# Editing a nanobody against a bacteriocin immunity protein

The starting design was a 115-residue nanobody (VHH) set against a largely helical surface of a bacteriocin immunity protein from Lactobacillales. All structures and outcomes here are computed predictions, unverified by experiment.

Target sequence: MNTSEIRKLHELLKDLLEFLQKHRGQRNINFFTDTILDMMDILEYMCQNPDSHEYVDLLRRKYNSMFFPREGLSDFYVMDSDSHRMREYNTQLSDLLEEIHQTELLKR

Starting nanobody: QVQLVESGGGLVQAGGSLRLSCAASGFAVSDYVMYWYRQAPGKEREWVAAIGSLYGTTEYADSVKGRFTISRDNAKNTVYLQMNSLKPEDTAVYYCYVFIDDDYWGQGTQVTVSA

Folding the sequences together gives this model.
């Protein structure tokens, strides 16, 4: 497993965690932050144990668990009274999710 | 009966240190992601630190990274927040948090950092 790809995904997940914590509020966000932290924990283990291929499936299952219909992470929407800020935040989220989705460890 | 009880808060001068404790019951702290949050007067509650359930990887908000350390003692079922190089902007009520089947918060412990 390529260590640079592991570190790339770890940093993207940290960015996502910080975004969600900044815009936190509702119960579904806690499931997302728990899952993201579990994924970051798995990635750190994989970085220190390069032959740990069995954890790739666990990583992907945790990732996929966040994208259930209607209340999953793809449907997460930041509300703001300023329509320009609202569009900016939701564009930031969608770009970050797309970048995460395109990583070598998670793309399929 | 999930319960979280924070302690160790107090008044400290800038540059000082404190160690917060979060004693947990009704679950094992090793099985779940454990968090510290804080809330300053008039502000929203903000994330401070987390410790992962699998490998125990720690993550920190940028404002505390390098100064604060989250840890846990599984034998005591307790999570800690070691706070060093404290600043007046660290003044807040600090909360321990876990999500299991619902949100569980401690009562909070006050940390006040004087200039």
């Amino acid at each position: 497993m390529n260590t640079s790809e592991i570190r790339k995904l770890h940093e993207l997940l940290k960015d996502l965690l910080e975004f969600l914590q900044k815009h936190r509020g509702q119960r579904n966000i806690n499931f997302f932050t728990d899952t993201i932290l579990d994924m970051m924990d798995i990635l750190e283990y994989m970085c220190q144990n390069p032959d740990s291929h069995e954890y790739v499936d666990l990583l992907r299952r945790k990732y996929n668990s966040m994208f259930f219909p209607r209340e999953g992470l793809s449907d997460f929407y930041v509300m703001d009274s300023d329509s320009h800020r609202m569009r900016e935040y939701n564009t930031q989220l969608s770009d970050l999710l797309e970048e995460i989705h395109q990583t070598e460890l998670l793309k399929r | 009966q999930v319960q979280l009880v924070e302690s160790g808060g107090g008044l400290v001068q800038a540059g000082g240190s404190l160690r917060l404790s979060c004693a947990a019951s009704g679950f094992a702290v090793s099985d779940y992601v454990m968090y510290w949050y804080r809330q300053a007067p008039g502000k929203e509650r903000e994330w401070v630190a987390a410790i992962g359930s699998l490998y125990g990887t720690t993550e920190y908000a940028d404002s505390v990274k390098g100064r604060f350390t989250i840890s846990r003692d599984n034998a005591k079922n307790t999570v800690y927040l070691q706070m060093n190089s404290l600043k007046p902007e660290d003044t807040a009520v600090y909360y321990c948090y876990v999500f299991i089947d619902d949100d569980y918060w401690g009562q909070g412990t006050q940390v006040t950092v004087s200039a």

Numbering is sequential along each chain, rather than by an antibody scheme. The binder's CDR1 lay over target T33, D34 and L37, while the CDR2 backbone hydrogen-bonded to target D41 from positions 54–57. Binder E59 formed a salt bridge with target K14, framework residues Y37 and W47 met target L17, Q21 and R24, and CDR3 reached target R27 and N30.

Each candidate was made from, and compared with, the best design so far, called the parent. All edits were to the binder.

## V33→W and D102→Q

This pair was predicted to be unfavorable for binding. V33 in CDR1 had rested against target D34 and L37, and D102 in CDR3 had paired with target R27. The candidate had no reliable pose, so added bulk and lost charge both remained possible causes.

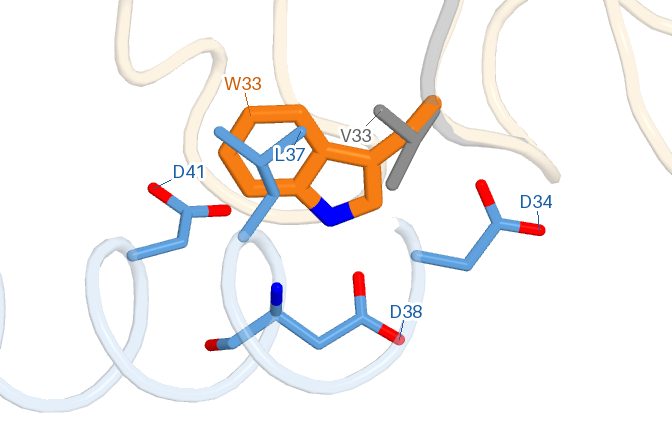
V33→W overlaid on the parent's pose near target D34, L37, D38 and D41, with the old side chain gray, the new one orange and target residues blue. Throughout, dashed lines are the polar contacts of just the one model drawn; the discussion ignores those that don't recur across predictions.

## Y35→H and Y55→Q

According to the model, these edits likely diminished binding. Binder Y35 had hydrogen-bonded to target T33 and D34, and binder Y55 had lain against target D41, E44 and Y45. With both tyrosines replaced by smaller polar residues, no dependable pose emerged.

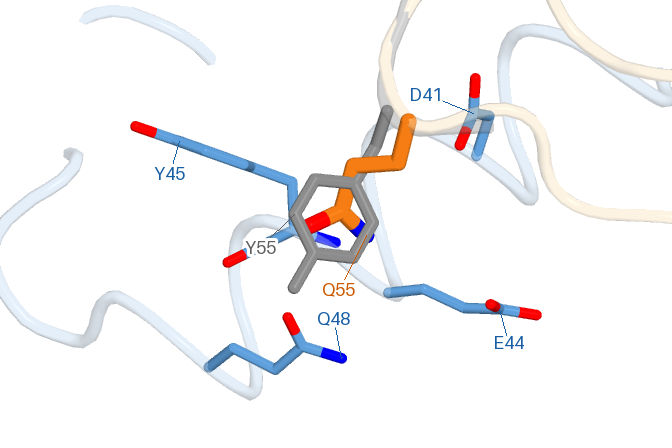
Y55→Q beside target D41, E44, Y45 and Q48.

## L54→Y and Y55→D

This CDR2 pair amounted to a predicted downgrade. L54 had packed against target D41 and I42, and its neighbor against target D41, E44 and Y45. An aspartate might be repelled by those acids, but the uncertain pose left that unconfirmed.

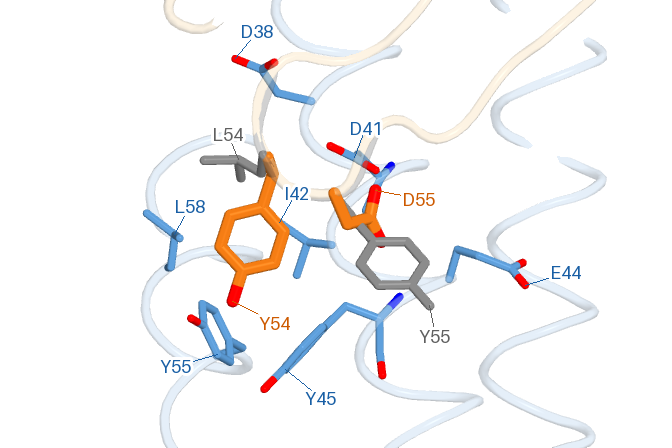
L54→Y and Y55→D overlaid on the parent's pose near target D41, I42, E44 and Y45.

## F99→K

F99→K was computed to be unfavorable for binding. The CDR3 phenylalanine had leaned on target N30, and the lysine candidate could not be placed with confidence. A flexible, charged chain may have been a poor substitute for that packing surface.

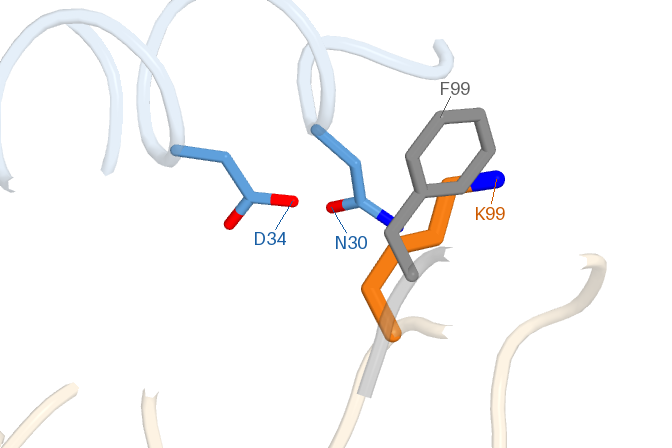
F99→K near target N30 and D34.

## D31→K and G52→S

The model suggested that this pair weakened binding. D31 in CDR1 had made no lasting contact, and G52 in CDR2 had only grazed target D41. No trustworthy pose resulted, which those sparse contacts did not explain.

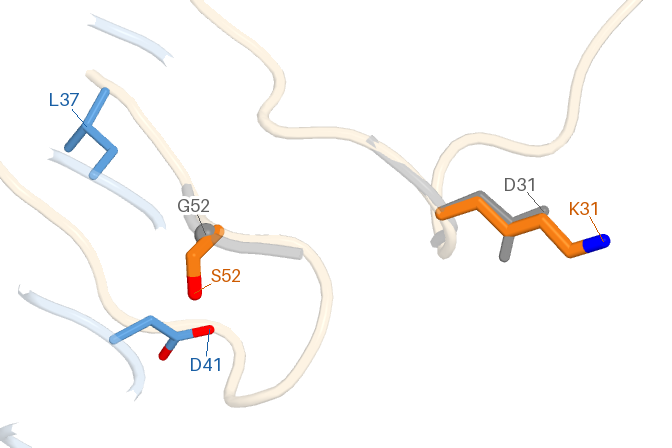
G52→S and D31→K overlaid on the parent's pose, with target L37 and D41.

## Y32→N and T57→H

This pair was a large predicted upgrade and became the parent. CDR1 position 32 made no persistent contact before or after. In CDR2, H57 kept the backbone hydrogen bond to target D41 and traded threonine's side-chain bond to D41 for one to target E44. It also extended its packing to target H10 and M40. That wider reach plausibly helped, although the edits were not tested separately.

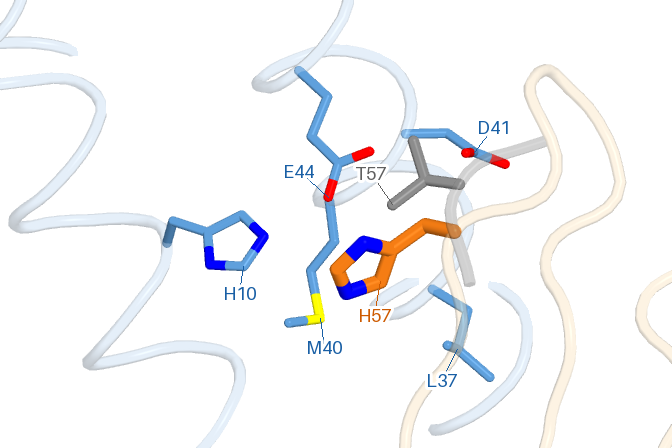
T57→H among target H10, L37, M40, D41 and E44.

## V33→H

V33→H was predicted to be strongly unfavorable for binding. Valine's fit against target D34 and L37 gave way to an unresolved pose. The site may prefer a compact nonpolar side chain to a larger polar ring.

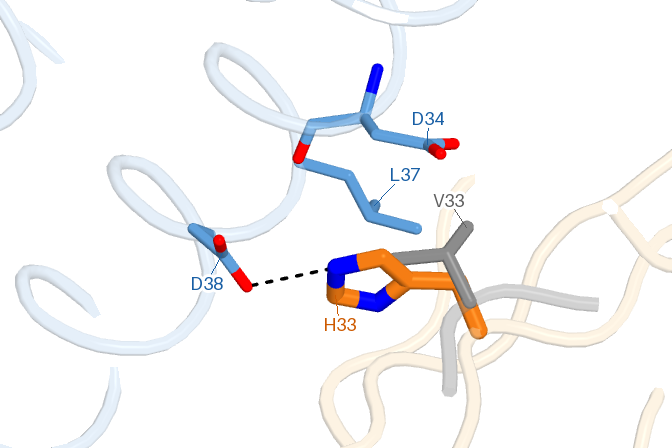
V33→H near target D34, L37 and D38.

## Y97→G

By the model's account, Y97→G likely diminished binding. The CDR3 tyrosine had both packed against and hydrogen-bonded to target N30, and glycine did neither. Binder H57 also lost its bond to target E44. New packing by binder Y35 and F99 on target D34 apparently did not compensate.

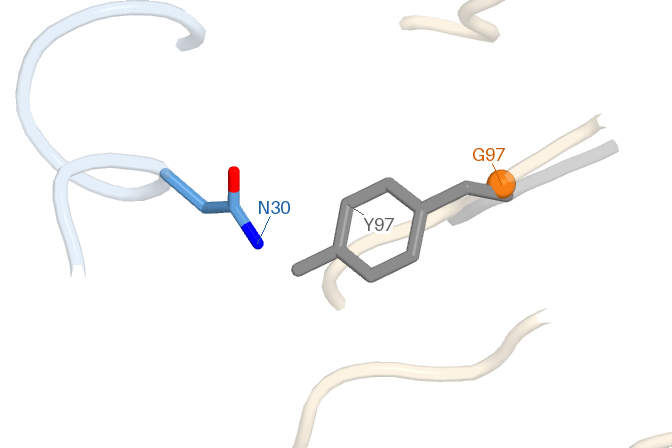
Y97→G beside target N30.

## Y55→L and H57→T

These edits were a large predicted downgrade. L55 still touched target Y45 but no longer packed against target D41. T57 regained its side-chain bond to D41 while giving up the histidine's packing and its bond to target E44. Binder G56 lost its backbone bond to D41, so the smaller residues seemed to seat CDR2 less well.

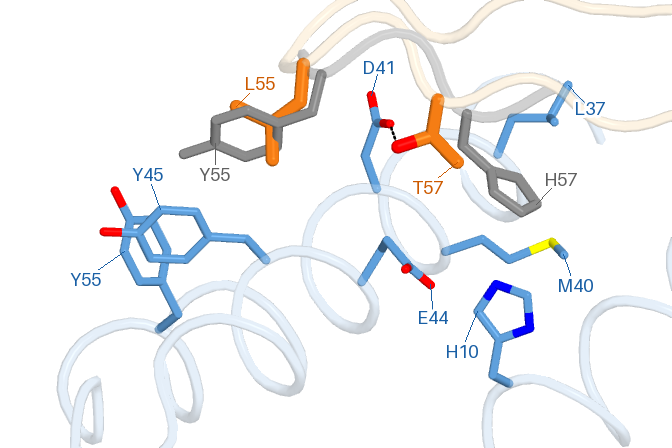
H57→T and Y55→L with target H10, M40, D41, E44 and Y45.

## V33→R and Y35→V

This CDR1 pair was computed to be very unfavorable, and no credible pose was found. It put a long, charged chain where valine had met target D34 and L37, and removed the hydroxyl that bonded to target T33 and D34. Either change could have been responsible.

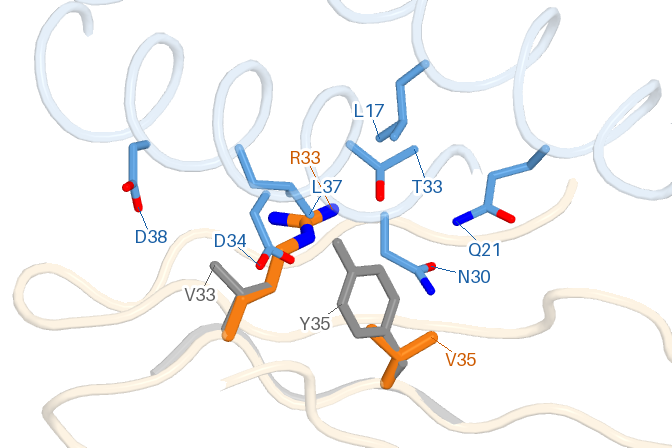
V33→R and Y35→V overlaid on the parent's pose near target T33, D34, L37 and D38.

## Y55→F

From what the model said, Y55→F likely enhanced binding, and it was carried forward. The ring kept its contacts with target D41 and Y45 and added target I42 and the target's own Y55. Dropping the hydroxyl probably let it settle into this largely nonpolar patch. The gain came despite binder H57 losing its packing on target H10 and its bond to target E44.

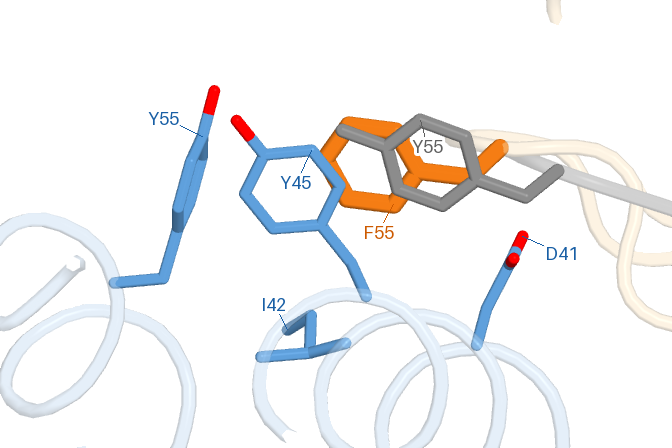
Binder Y55→F against target D41, I42, Y45 and Y55.

## F99→H

F99→H came out as a neutral edit for predicted binding and was not kept. Histidine retained the contact with target N30 but lost target F31, while binder Y35 gained packing on target T33. The F31 contact therefore looked dispensable.

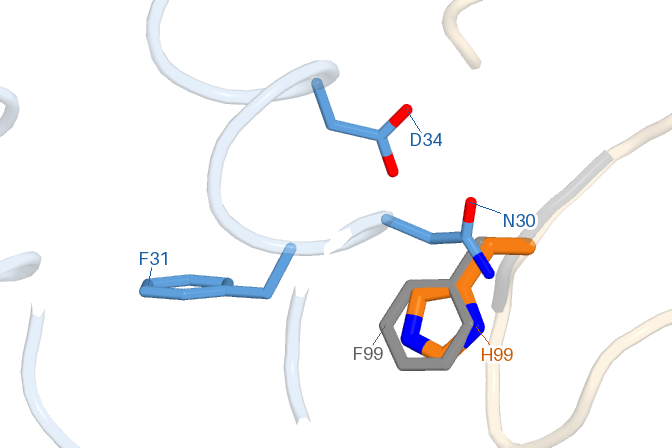
F99→H near target N30, F31 and D34.

## V33→H and H57→T

This pair was predicted to be strongly unfavorable for binding. H33 gained hydrogen bonds to target D38 and the backbone of target D34, but binder Y35 lost its bonds to that backbone and to target T33. T57 gave up the histidine's contacts with target H10 and M40. The new bonds may have come at the cost of better ones, though the share of each edit was unclear.

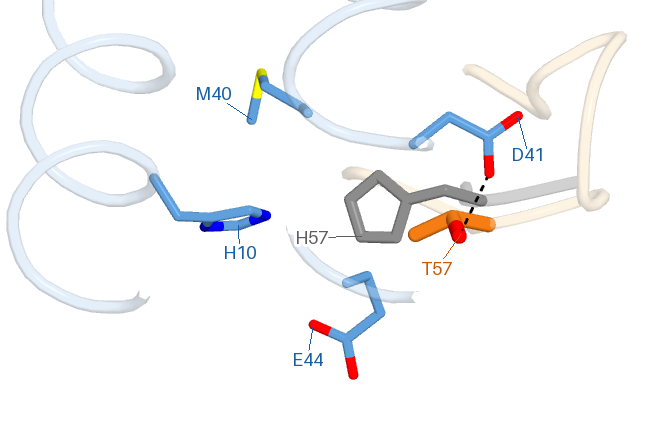
H57→T near target H10, M40, D41 and E44.

## S53→R and F99→L

The model indicated that this pair likely enhanced binding, and it became the parent. In CDR2, R53 replaced serine's hydrogen bond to target D38 with a salt bridge and added a backbone bond to target D41, though it sat near the like charge of target K62. L99 kept target N30 and lost F31, and binder D103 gained a bond to target N28. Arginine suited the acidic surface, but neither edit was isolated.

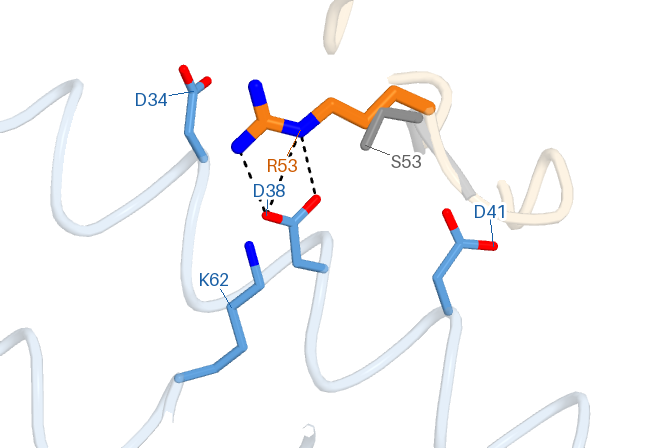
S53→R among target D34, D38, D41 and K62.

## L54→I

L54→I was a neutral edit in the prediction, and leucine stayed. Isoleucine made the same contacts with target D38, D41 and I42, including the backbone bond to D41. Either branched hydrocarbon seemed to fit.

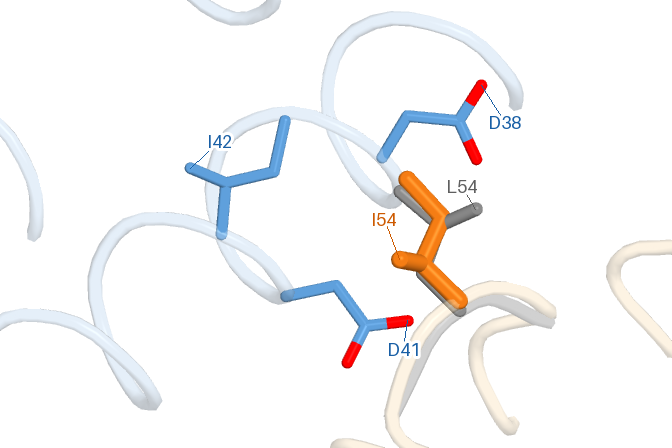
L54→I against target D38, D41 and I42.

## L54→R

L54→R was computed to be unfavorable for binding. Arginine formed a salt bridge with target D38 and still touched target I42, but lost leucine's packing on D38 and D41. Binder Y35 also lost hold of target T33. With binder R53 adjacent and target K62 close by, positive charge may have become crowded.

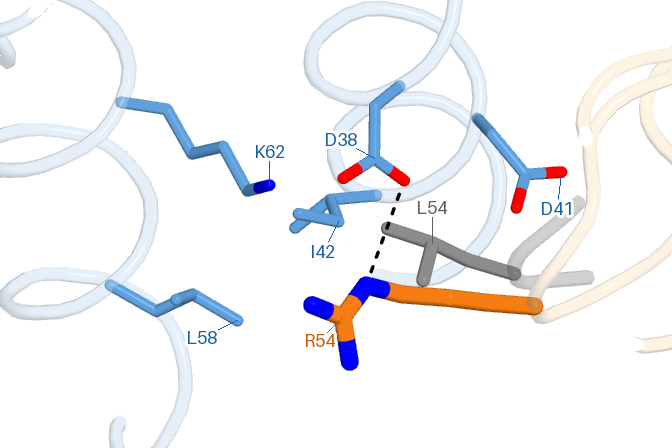
L54→R near target D38, D41, I42, L58 and K62.

## F55→V and E59→Q

In the model, these CDR2 edits likely diminished binding. V55 touched target E44 and Y45 but lost the ring's packing on target D41, I42 and Y55. Q59 kept its packing on target L17, L37 and M40 but could not form the salt bridge with target K14. Either loss could have mattered, and binder Y35 shed hydrogen bonds too.

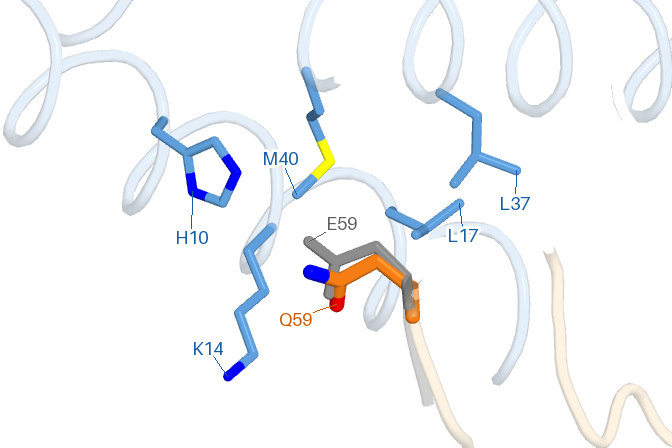
E59→Q near target H10, K14, L17, L37 and M40.

## Y35→A

Y35→A was a large predicted downgrade. Alanine lost all of tyrosine's contacts with target T33 and D34, and the pose shifted. Binder L54 came away from target D38 and D41, and H57 from target M40, suggesting that Y35 helped position the whole interface.

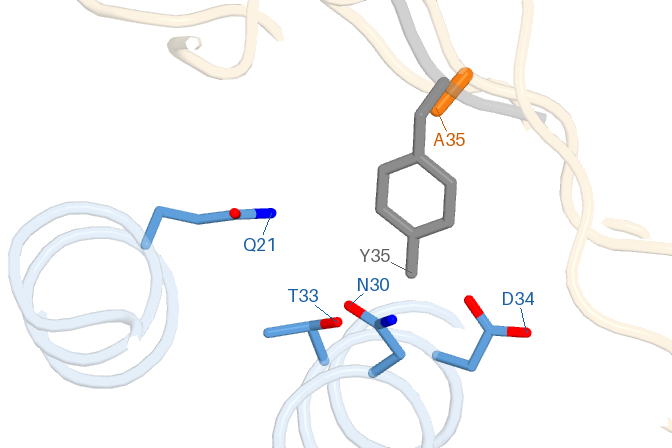
Y35→A near target Q21, N30, T33 and D34.

## The final design

The best design carried Y32→N, S53→R, Y55→F, T57→H and F99→L. Its interface was modelled with confidence, and its predicted binding was far better than the start's.

Final nanobody: QVQLVESGGGLVQAGGSLRLSCAASGFAVSDNVMYWYRQAPGKEREWVAAIGRLFGHTEYADSVKGRFTISRDNAKNTVYLQMNSLKPEDTAVYYCYVLIDDDYWGQGTQVTVSA

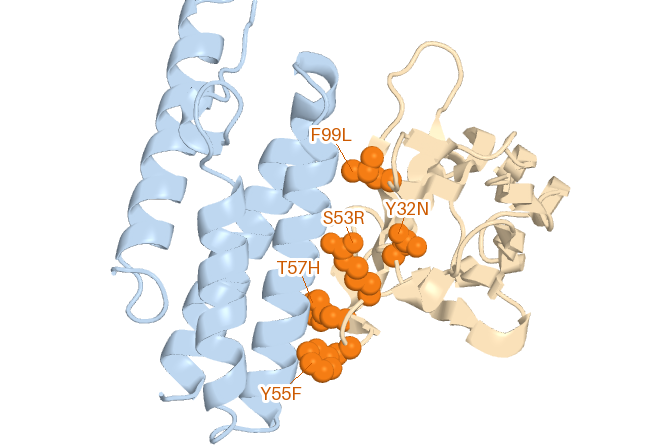
The final complex, with the target pale blue, the binder pale orange and side chains that differ from the start as orange spheres.

## What this target wants

The predictions favored two main anchors: binder Y35 hydrogen-bonded to target T33 and D34, and a CDR2 backbone wrapped around target D41. Along that loop they favored leucine or isoleucine at 54 against target I42, and phenylalanine at 55 against target I42, Y45 and Y55. Arginine at 53 facing target D38 and histidine at 57 reaching target H10 and M40 were also favored, though each arrived with a second edit.

Compact V33 over target L37 and Y97 on target N30 were worth keeping, as was, less certainly, E59 opposite target K14. Position 99 tolerated phenylalanine, histidine and apparently leucine.

The predictions argued against larger residues at 33, stripping the ring from 35, 55 or 97, and placing arginine at 54 or lysine at 99. Even on this acidic surface, a new salt bridge or hydrogen bond did not ensure a predicted gain when existing contacts were disturbed.